# Substitutions in a nanobody directed at a YafQ family toxin

The target is a bacterial YafQ family toxin from a type II toxin-antitoxin system.

Target sequence: MYELIYASKFKKDVKLCQKRNYDFSEFKKIISELESTGEASAKYRPHTLSGDYAGCWECHIKPDWLLIWYYVDGNTIYLARTGTHSDLFK

Starting nanobody (VHH), numbered sequentially: QVQLVESGGALVQPGGSLRLSCAASGFTSRRSYYRWYRQAPGKEREWVATIFNEDDSTAYEDSVKGRFTISRDDARNTVYLQMNSLKPEDTAVYYCAKGELGPGRGPSDLSWGQGTQVTVSS

Predicted starting complex, target first:
Amino acid sequence: MYELIYASKFKKDVKLCQKRNYDFSEFKKIISELESTGEASAKYRPHTLSGDYAGCWECHIKPDWLLIWYYVDGNTIYLARTGTHSDLFK
Amino acid sequence: QVQLVESGGALVQPGGSLRLSCAASGFTSRRSYYRWYRQAPGKEREWVATIFNEDDSTAYEDSVKGRFTISRDDARNTVYLQMNSLKPEDTAVYYCAKGELGPGRGPSDLSWGQGTQVTVSS
């Protein structure tokens, strides 16, 4: 079991995704996987990033809907950002 | 190297308040985070609170929620723990720790202070 910490920016990102009427079914599954195992399933293509997000993980909720997280010491995950490539990298 | 120095520990009566400080020196970054831990005699060290430099997001252990507040002063490179409504169960040595957000799961290379004693007794 992992503890999840929701960043303030992540909470704002989720609100934007809700305003865009995104379907959160896969999002909820990934969150549940991270909480239970600390990993996202291979179907979401989790990988590490470089650049401004060096040291973090990314996966694909949808082709253009990303989830970004870091690991904290112990069994803890810091959920950093979510949204489109344009939202997160521009 | 990061050095952490805690201060503010004292003897207080139940229901009292106390503010602990953790002065940090050395490297810090946007990816840094700070934690408070505490260790009572004969018990294992337990997590109390965390703050992230990235956006000042915080998290608390359930037994201290609503009573303790972690904060930081970026200009002074100092982290605080405001403790209100103190109980005898809060008696412990309080430690400040610093870590970095990263890609790895497993043991973290936390930097630790030497601790400050808080005693709550009637």

All structures and binding outcomes here are predictions from modeled complexes, not measurements.

## 1. D55V

The CDR2 substitution D55V sends computed binding sharply down, and the starting design remains the incumbent. Aspartate hydrogen-bonds to target Y78 and the backbone of target S8. Valine's side chain cannot form such bonds, which may explain why the candidate has no reliable binding pose.

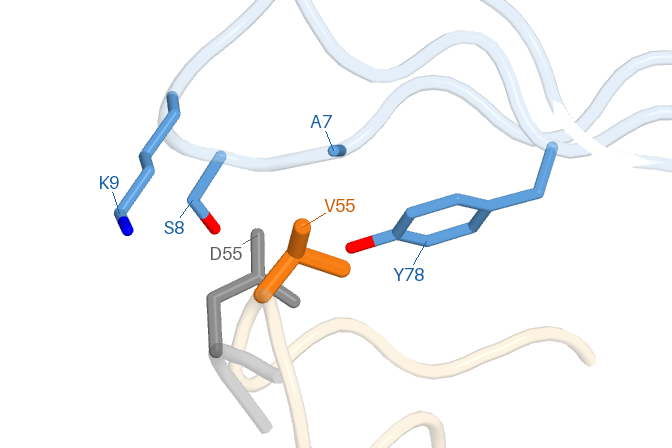
D55V laid onto the earlier pose, with the old side chain gray, the new one orange and target A7, S8, K9 and Y78 blue. Dashes in these pictures mark polar contacts in a single prediction; only those that persist from model to model count as bonds in the text.

## 2. S57T

With S57T in CDR2, computed binding goes up, and the candidate becomes the incumbent. Threonine keeps serine's hydrogen bond to the target S8 backbone and adds packing against target A7, probably through its extra methyl group. Binder D55 gains a hydrogen bond to the target K9 backbone, while framework Y37 and A59 lose their contacts with target D73 and I5, respectively.

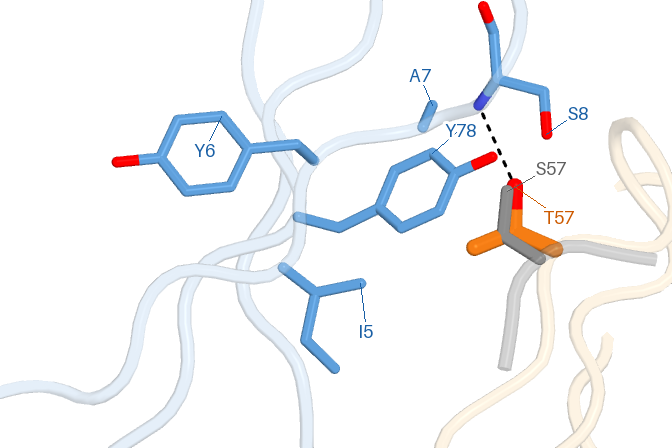
S57T beside target I5, Y6, A7, S8 and Y78.

## 3. L110V

Computed binding goes down with L110V in CDR3, so leucine stays. Either residue packs against target D73, but with the shorter valine, binder R35 loses its salt bridge to that aspartate and binder D55 its bond to target K9. These losses appear to outweigh the contacts gained by binder Y37, W47 and T57.

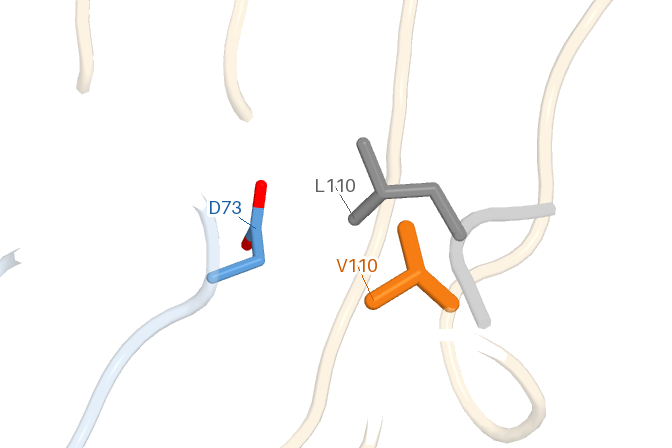
L110V beside target D73.

## 4. R31P

R31P, in CDR1, brings computed binding down and is set aside. Proline still packs against target Y70 but cannot supply arginine's hydrogen bond to it, a plausible cause of the decline. Elsewhere, binder L101 gains contact with target V72, and binder L110 loses its packing against target D73.

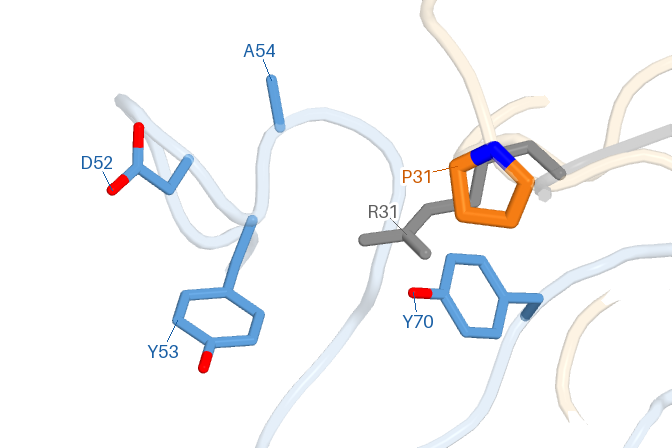
R31P with target D52, Y53, A54 and Y70.

## 5. G106Y

G106Y in CDR3 leaves computed binding about level, and the incumbent stands. Glycine only grazes target D73 and G74, and tyrosine only grazes target Y2 and N75. Binder P107 gains packing against target V72 and D73, without evident net benefit.

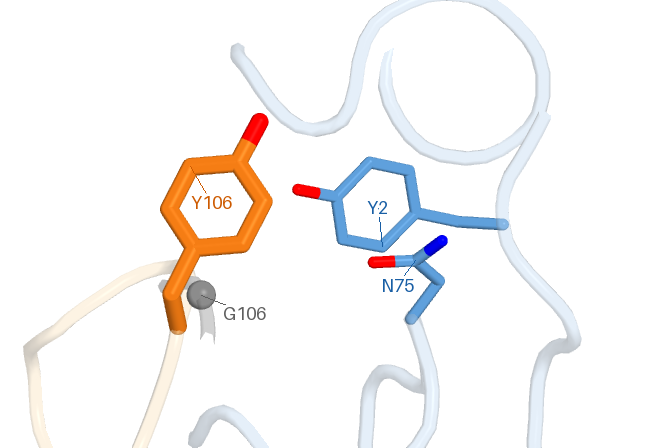
G106Y near target Y2 and N75.

## 6. Y33N

For the CDR1 substitution Y33N, computed binding goes down steeply, and tyrosine is retained. It lies against target V72 and D73 and hydrogen-bonds to the aspartate's backbone and side chain. The candidate cannot be placed with confidence, suggesting that asparagine, although polar, lacks the necessary reach and packing surface.

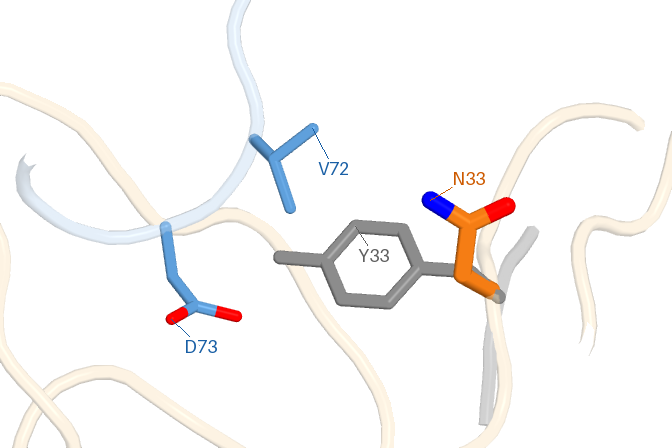
Y33N laid onto the earlier pose, with target V72 and D73.

## 7. G102I

G102I in CDR3 drives computed binding far down and is discarded. Glycine forms a backbone-to-backbone hydrogen bond with target Y71, whereas isoleucine merely brushes target G55 and Y71. A side chain here probably keeps the main chains apart. Binder D55 also loses its bond to target K9, and new contacts from binder Y37, T57 and A59 do not compensate.

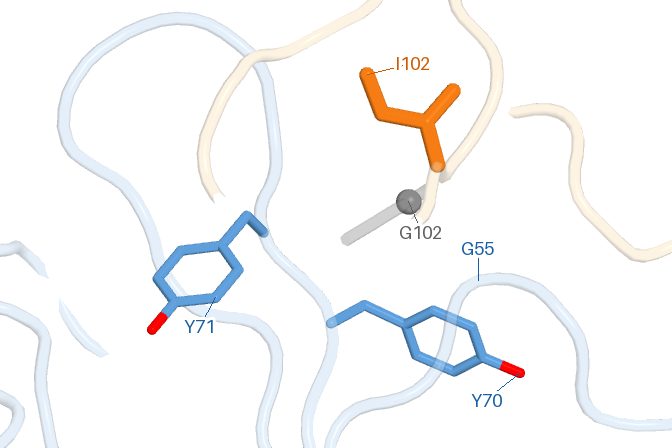
G102I with target G55, Y70 and Y71.

## 8. T57Y

Computed binding goes down markedly with T57Y in CDR2, leaving the incumbent in place. Threonine rests against target A7 and hydrogen-bonds to the target S8 backbone; tyrosine yields no dependable pose. Its ring is probably too large for a site so close to the target's main chain.

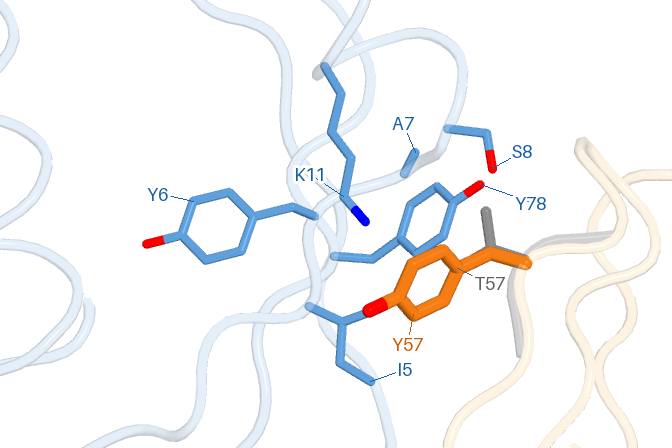
T57Y laid onto the earlier pose, near target A7, S8, K11 and Y78.

## 9. R105Y

The candidate carrying R105Y in CDR3 is dropped, as computed binding goes down by a wide margin. Arginine packs against target Y2, E39 and Y71, forms a salt bridge with that glutamate and hydrogen-bonds to the target T37 backbone. With tyrosine the pose is uncertain, perhaps because the loop cannot accommodate a broad aromatic ring here.

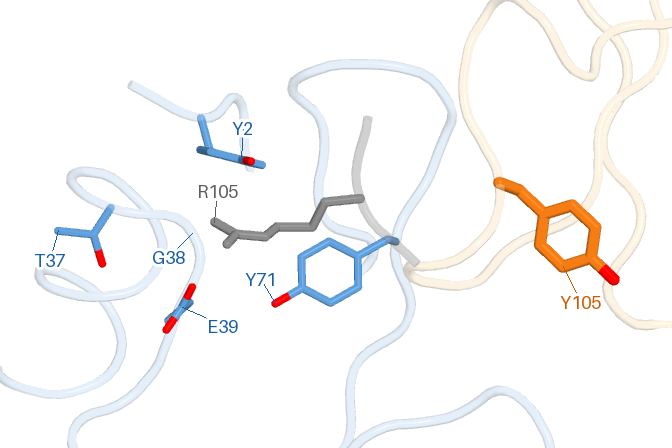
R105Y laid onto the earlier pose, with target Y2, T37, G38, E39 and Y71.

## 10. R105P

R105P moves computed binding up and joins S57T in the incumbent. Proline keeps the packing against target Y2 and Y71 while giving up arginine's contacts with target T37 and E39, and binder E54 gains a hydrogen bond to target Y78. The salt bridge therefore appears dispensable. Proline's compact ring often sits well against tyrosine and may also steady CDR3.

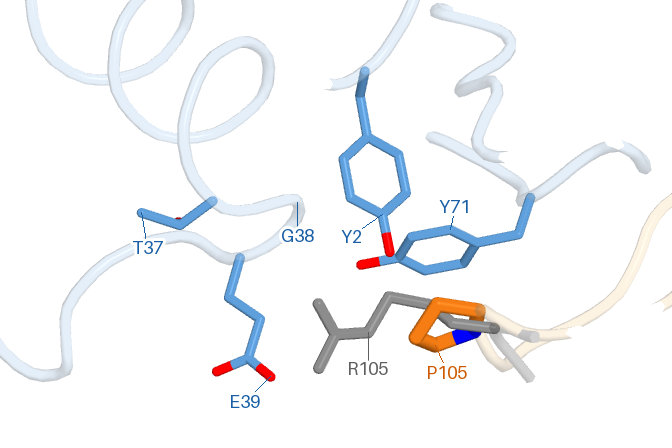
R105P with target Y2, T37, G38, E39 and Y71.

## 11. F52H

With F52H in CDR2, computed binding goes down sharply, so phenylalanine remains. It covers a hydrophobic patch formed by target I5, V72 and Y78. Histidine gives no reliable complex, plausibly because its smaller, more polar ring is a poor match for that surface.

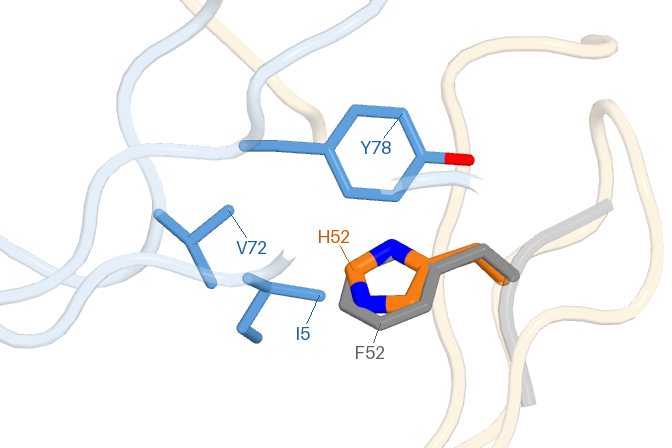
F52H beside target I5, V72 and Y78.

## 12. P103A

P103A in CDR3 takes computed binding down and is not kept. Proline packs against target G55, and its backbone hydrogen-bonds to target W57. Alanine makes only a glancing contact with target Y71, suggesting that proline's constrained backbone helps position this stretch of the loop.

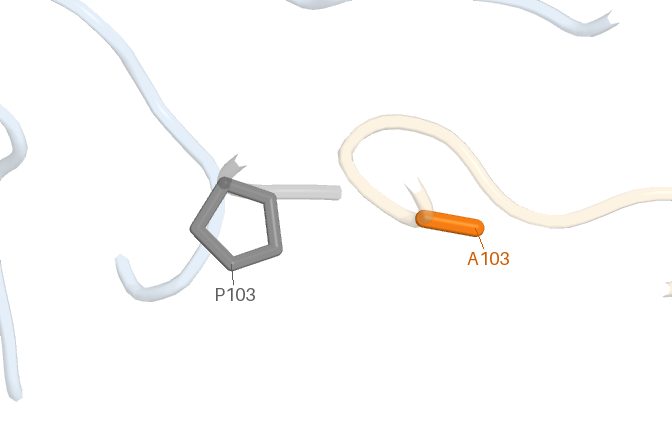
P103A with the old binder laid onto the new pose and no target residue close enough to draw.

## 13. P103H

Under P103H, computed binding goes far down, and the incumbent holds. Proline's contacts with target G55 and W57 disappear, histidine only skims target Y71, and binder E54 loses its bond to target Y78. Extra bulk may compound the loss of rigidity, which would account for a larger decline than with alanine.

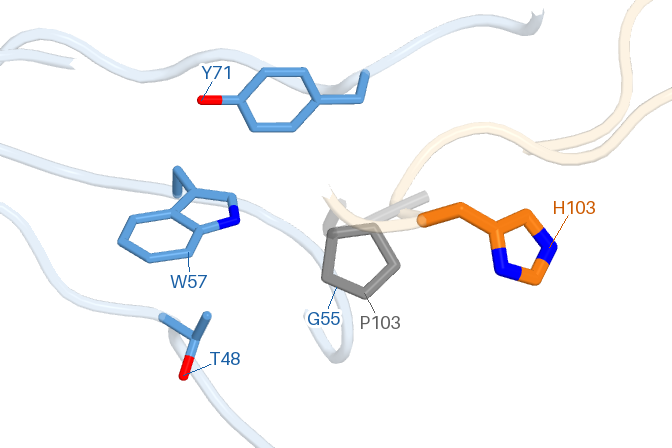
P103H with target T48, G55, W57 and Y71.

## 14. T57S

T57S restores the starting CDR2 residue, and computed binding goes down, so threonine is kept. In this incumbent, threonine hydrogen-bonds to the backbone and side chain of target S8 and packs against target A7 and Y78. Serine preserves the bonds but not the packing, again pointing to the methyl group. Binder E54 also loses its bond to target Y78.

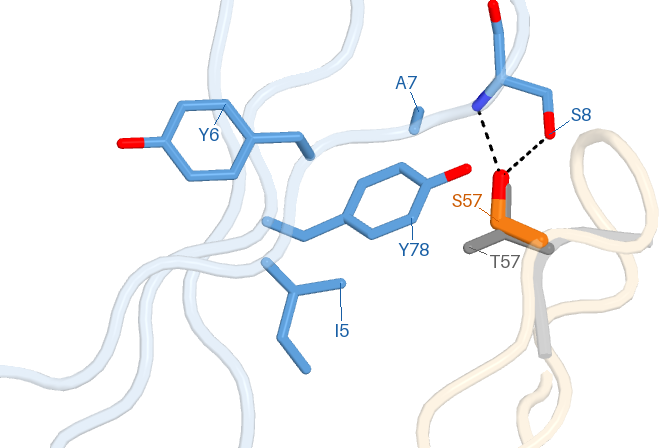
T57S beside target I5, Y6, A7, S8 and Y78.

## 15. L101W

Computed binding goes down heavily with L101W in CDR3, and the substitution is rejected. Leucine nestles against target Y70 and Y78, whereas tryptophan leaves the binder without a convincing pose. Both are hydrophobic, so the likely obstacle is the size and shape of the indole ring.

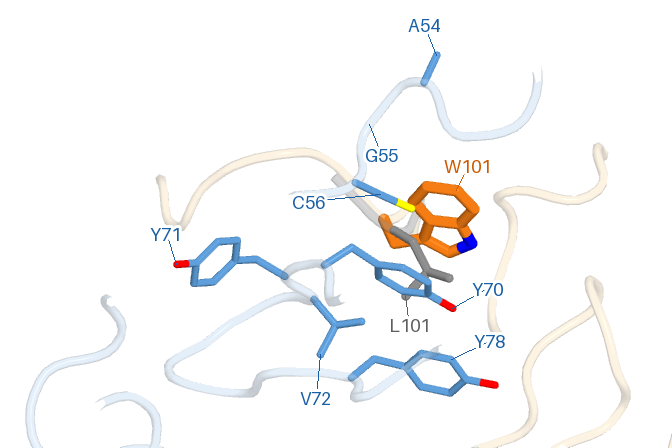
L101W near target G55, Y70, Y71, V72 and Y78.

## 16. G104S

With G104S in CDR3, computed binding goes up, and the incumbent now carries it alongside S57T and R105P. Serine, like glycine, makes only marginal contact with target Y71, so the contacts do not explain the gain. Reduced loop flexibility is one possibility.

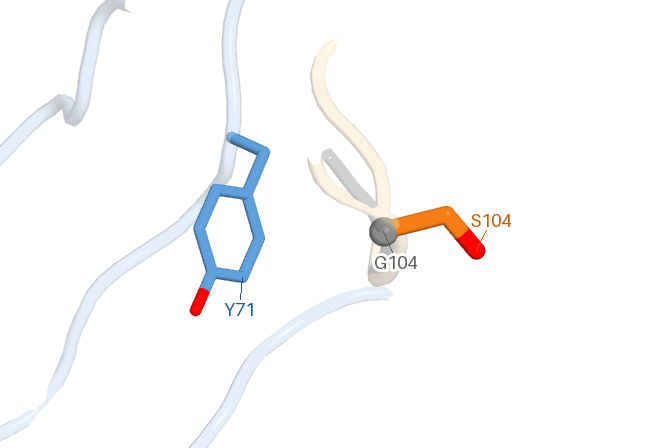
G104S near target Y71.

## 17. P107S

Computed binding is essentially unchanged by P107S in CDR3, and proline stays. It only brushes target G74, and serine has no persistent target contact. This position seems to contribute little to the interface.

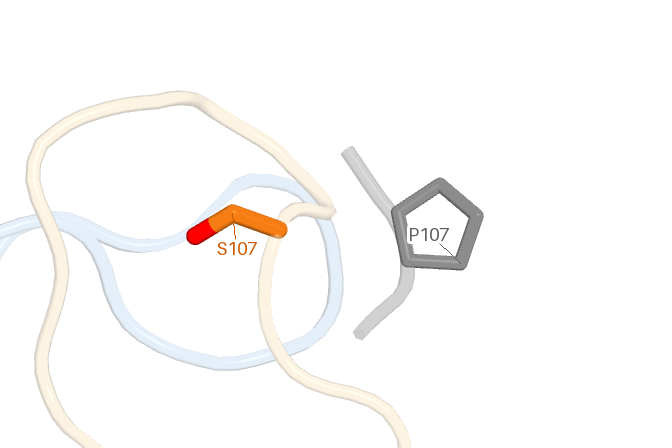
P107S with the old binder laid onto the new pose and no target residue close enough to draw.

## 18. G102W

G102W in CDR3 pushes computed binding steeply down and is not adopted. Glycine's backbone hydrogen-bonds to that of target Y71, while tryptophan produces no trustworthy pose. As with isoleucine, the likely reason is a lack of room where the main chains meet.

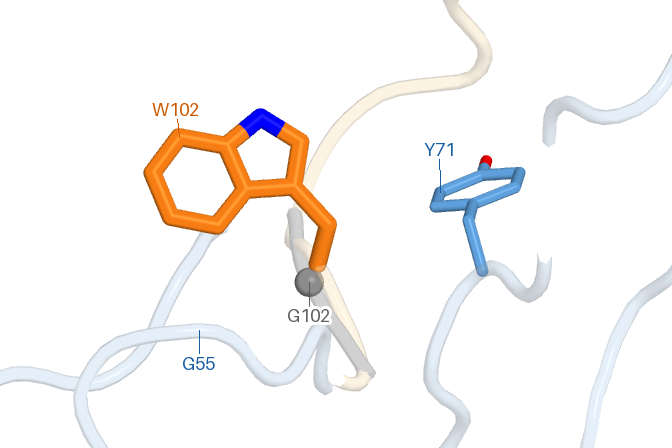
G102W with target G55 and Y71.

## 19. P103A

When P103A is repeated on the incumbent containing G104S, computed binding goes down again, and proline is retained. This time alanine preserves the packing against target G55 and the hydrogen bond to target W57, and adds a backbone-to-backbone bond with target G55. The contacts do not account for the decline, although lost rigidity would fit both alanine candidates.

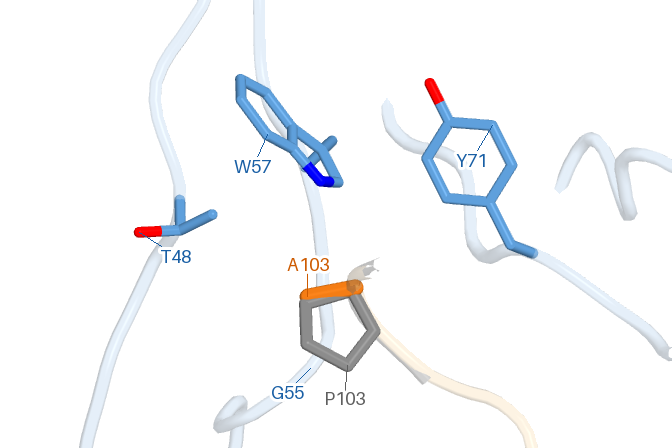
P103A with target T48, G55, W57 and Y71.

## The resulting design and what the predictions favor

The best design combines S57T, G104S and R105P. Its computed binding is far above that of the start, and its interface is modeled with confidence.

Final sequence: QVQLVESGGALVQPGGSLRLSCAASGFTSRRSYYRWYRQAPGKEREWVATIFNEDDTTAYEDSVKGRFTISRDDARNTVYLQMNSLKPEDTAVYYCAKGELGPSPGPSDLSWGQGTQVTVSS

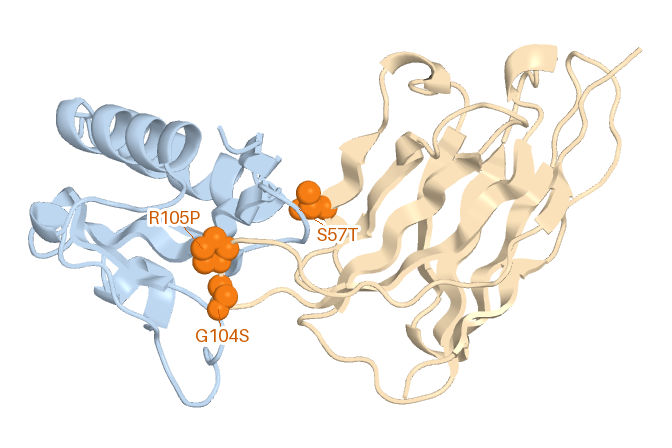
The final complex, with the target pale blue, the binder pale orange and the side chains changed by S57T, G104S and R105P as orange spheres.

The predictions favor closely fitted hydrophobic side chains on the target's strands: binder F52 against target I5, V72 and Y78, and binder L101 against target Y70 and Y78. Polar contacts surround this center. Binder R31 hydrogen-bonds to target Y70, while target D73 receives hydrogen bonds from binder Y33, a salt bridge from binder R35 and packing from binder L110. Near target A7 to K9, the preferred binder residues are D55, a hydrogen-bond acceptor, and T57, which offers a hydroxyl and a methyl in little space.

In CDR3, the predictions favor small or constrained residues: G102 for backbone pairing with target Y71, P103 beside target G55 and W57, serine at 104, and P105 against target Y2 and Y71. Binder positions 106 and 107 tolerate the substitutions tried. The models disfavor added bulk at binder positions 57 and 101 to 103, tyrosine at 105, a polar ring at 52, alanine at 103, smaller side chains at 33, 57 and 110, and loss of side-chain hydrogen bonding at 31 and 55.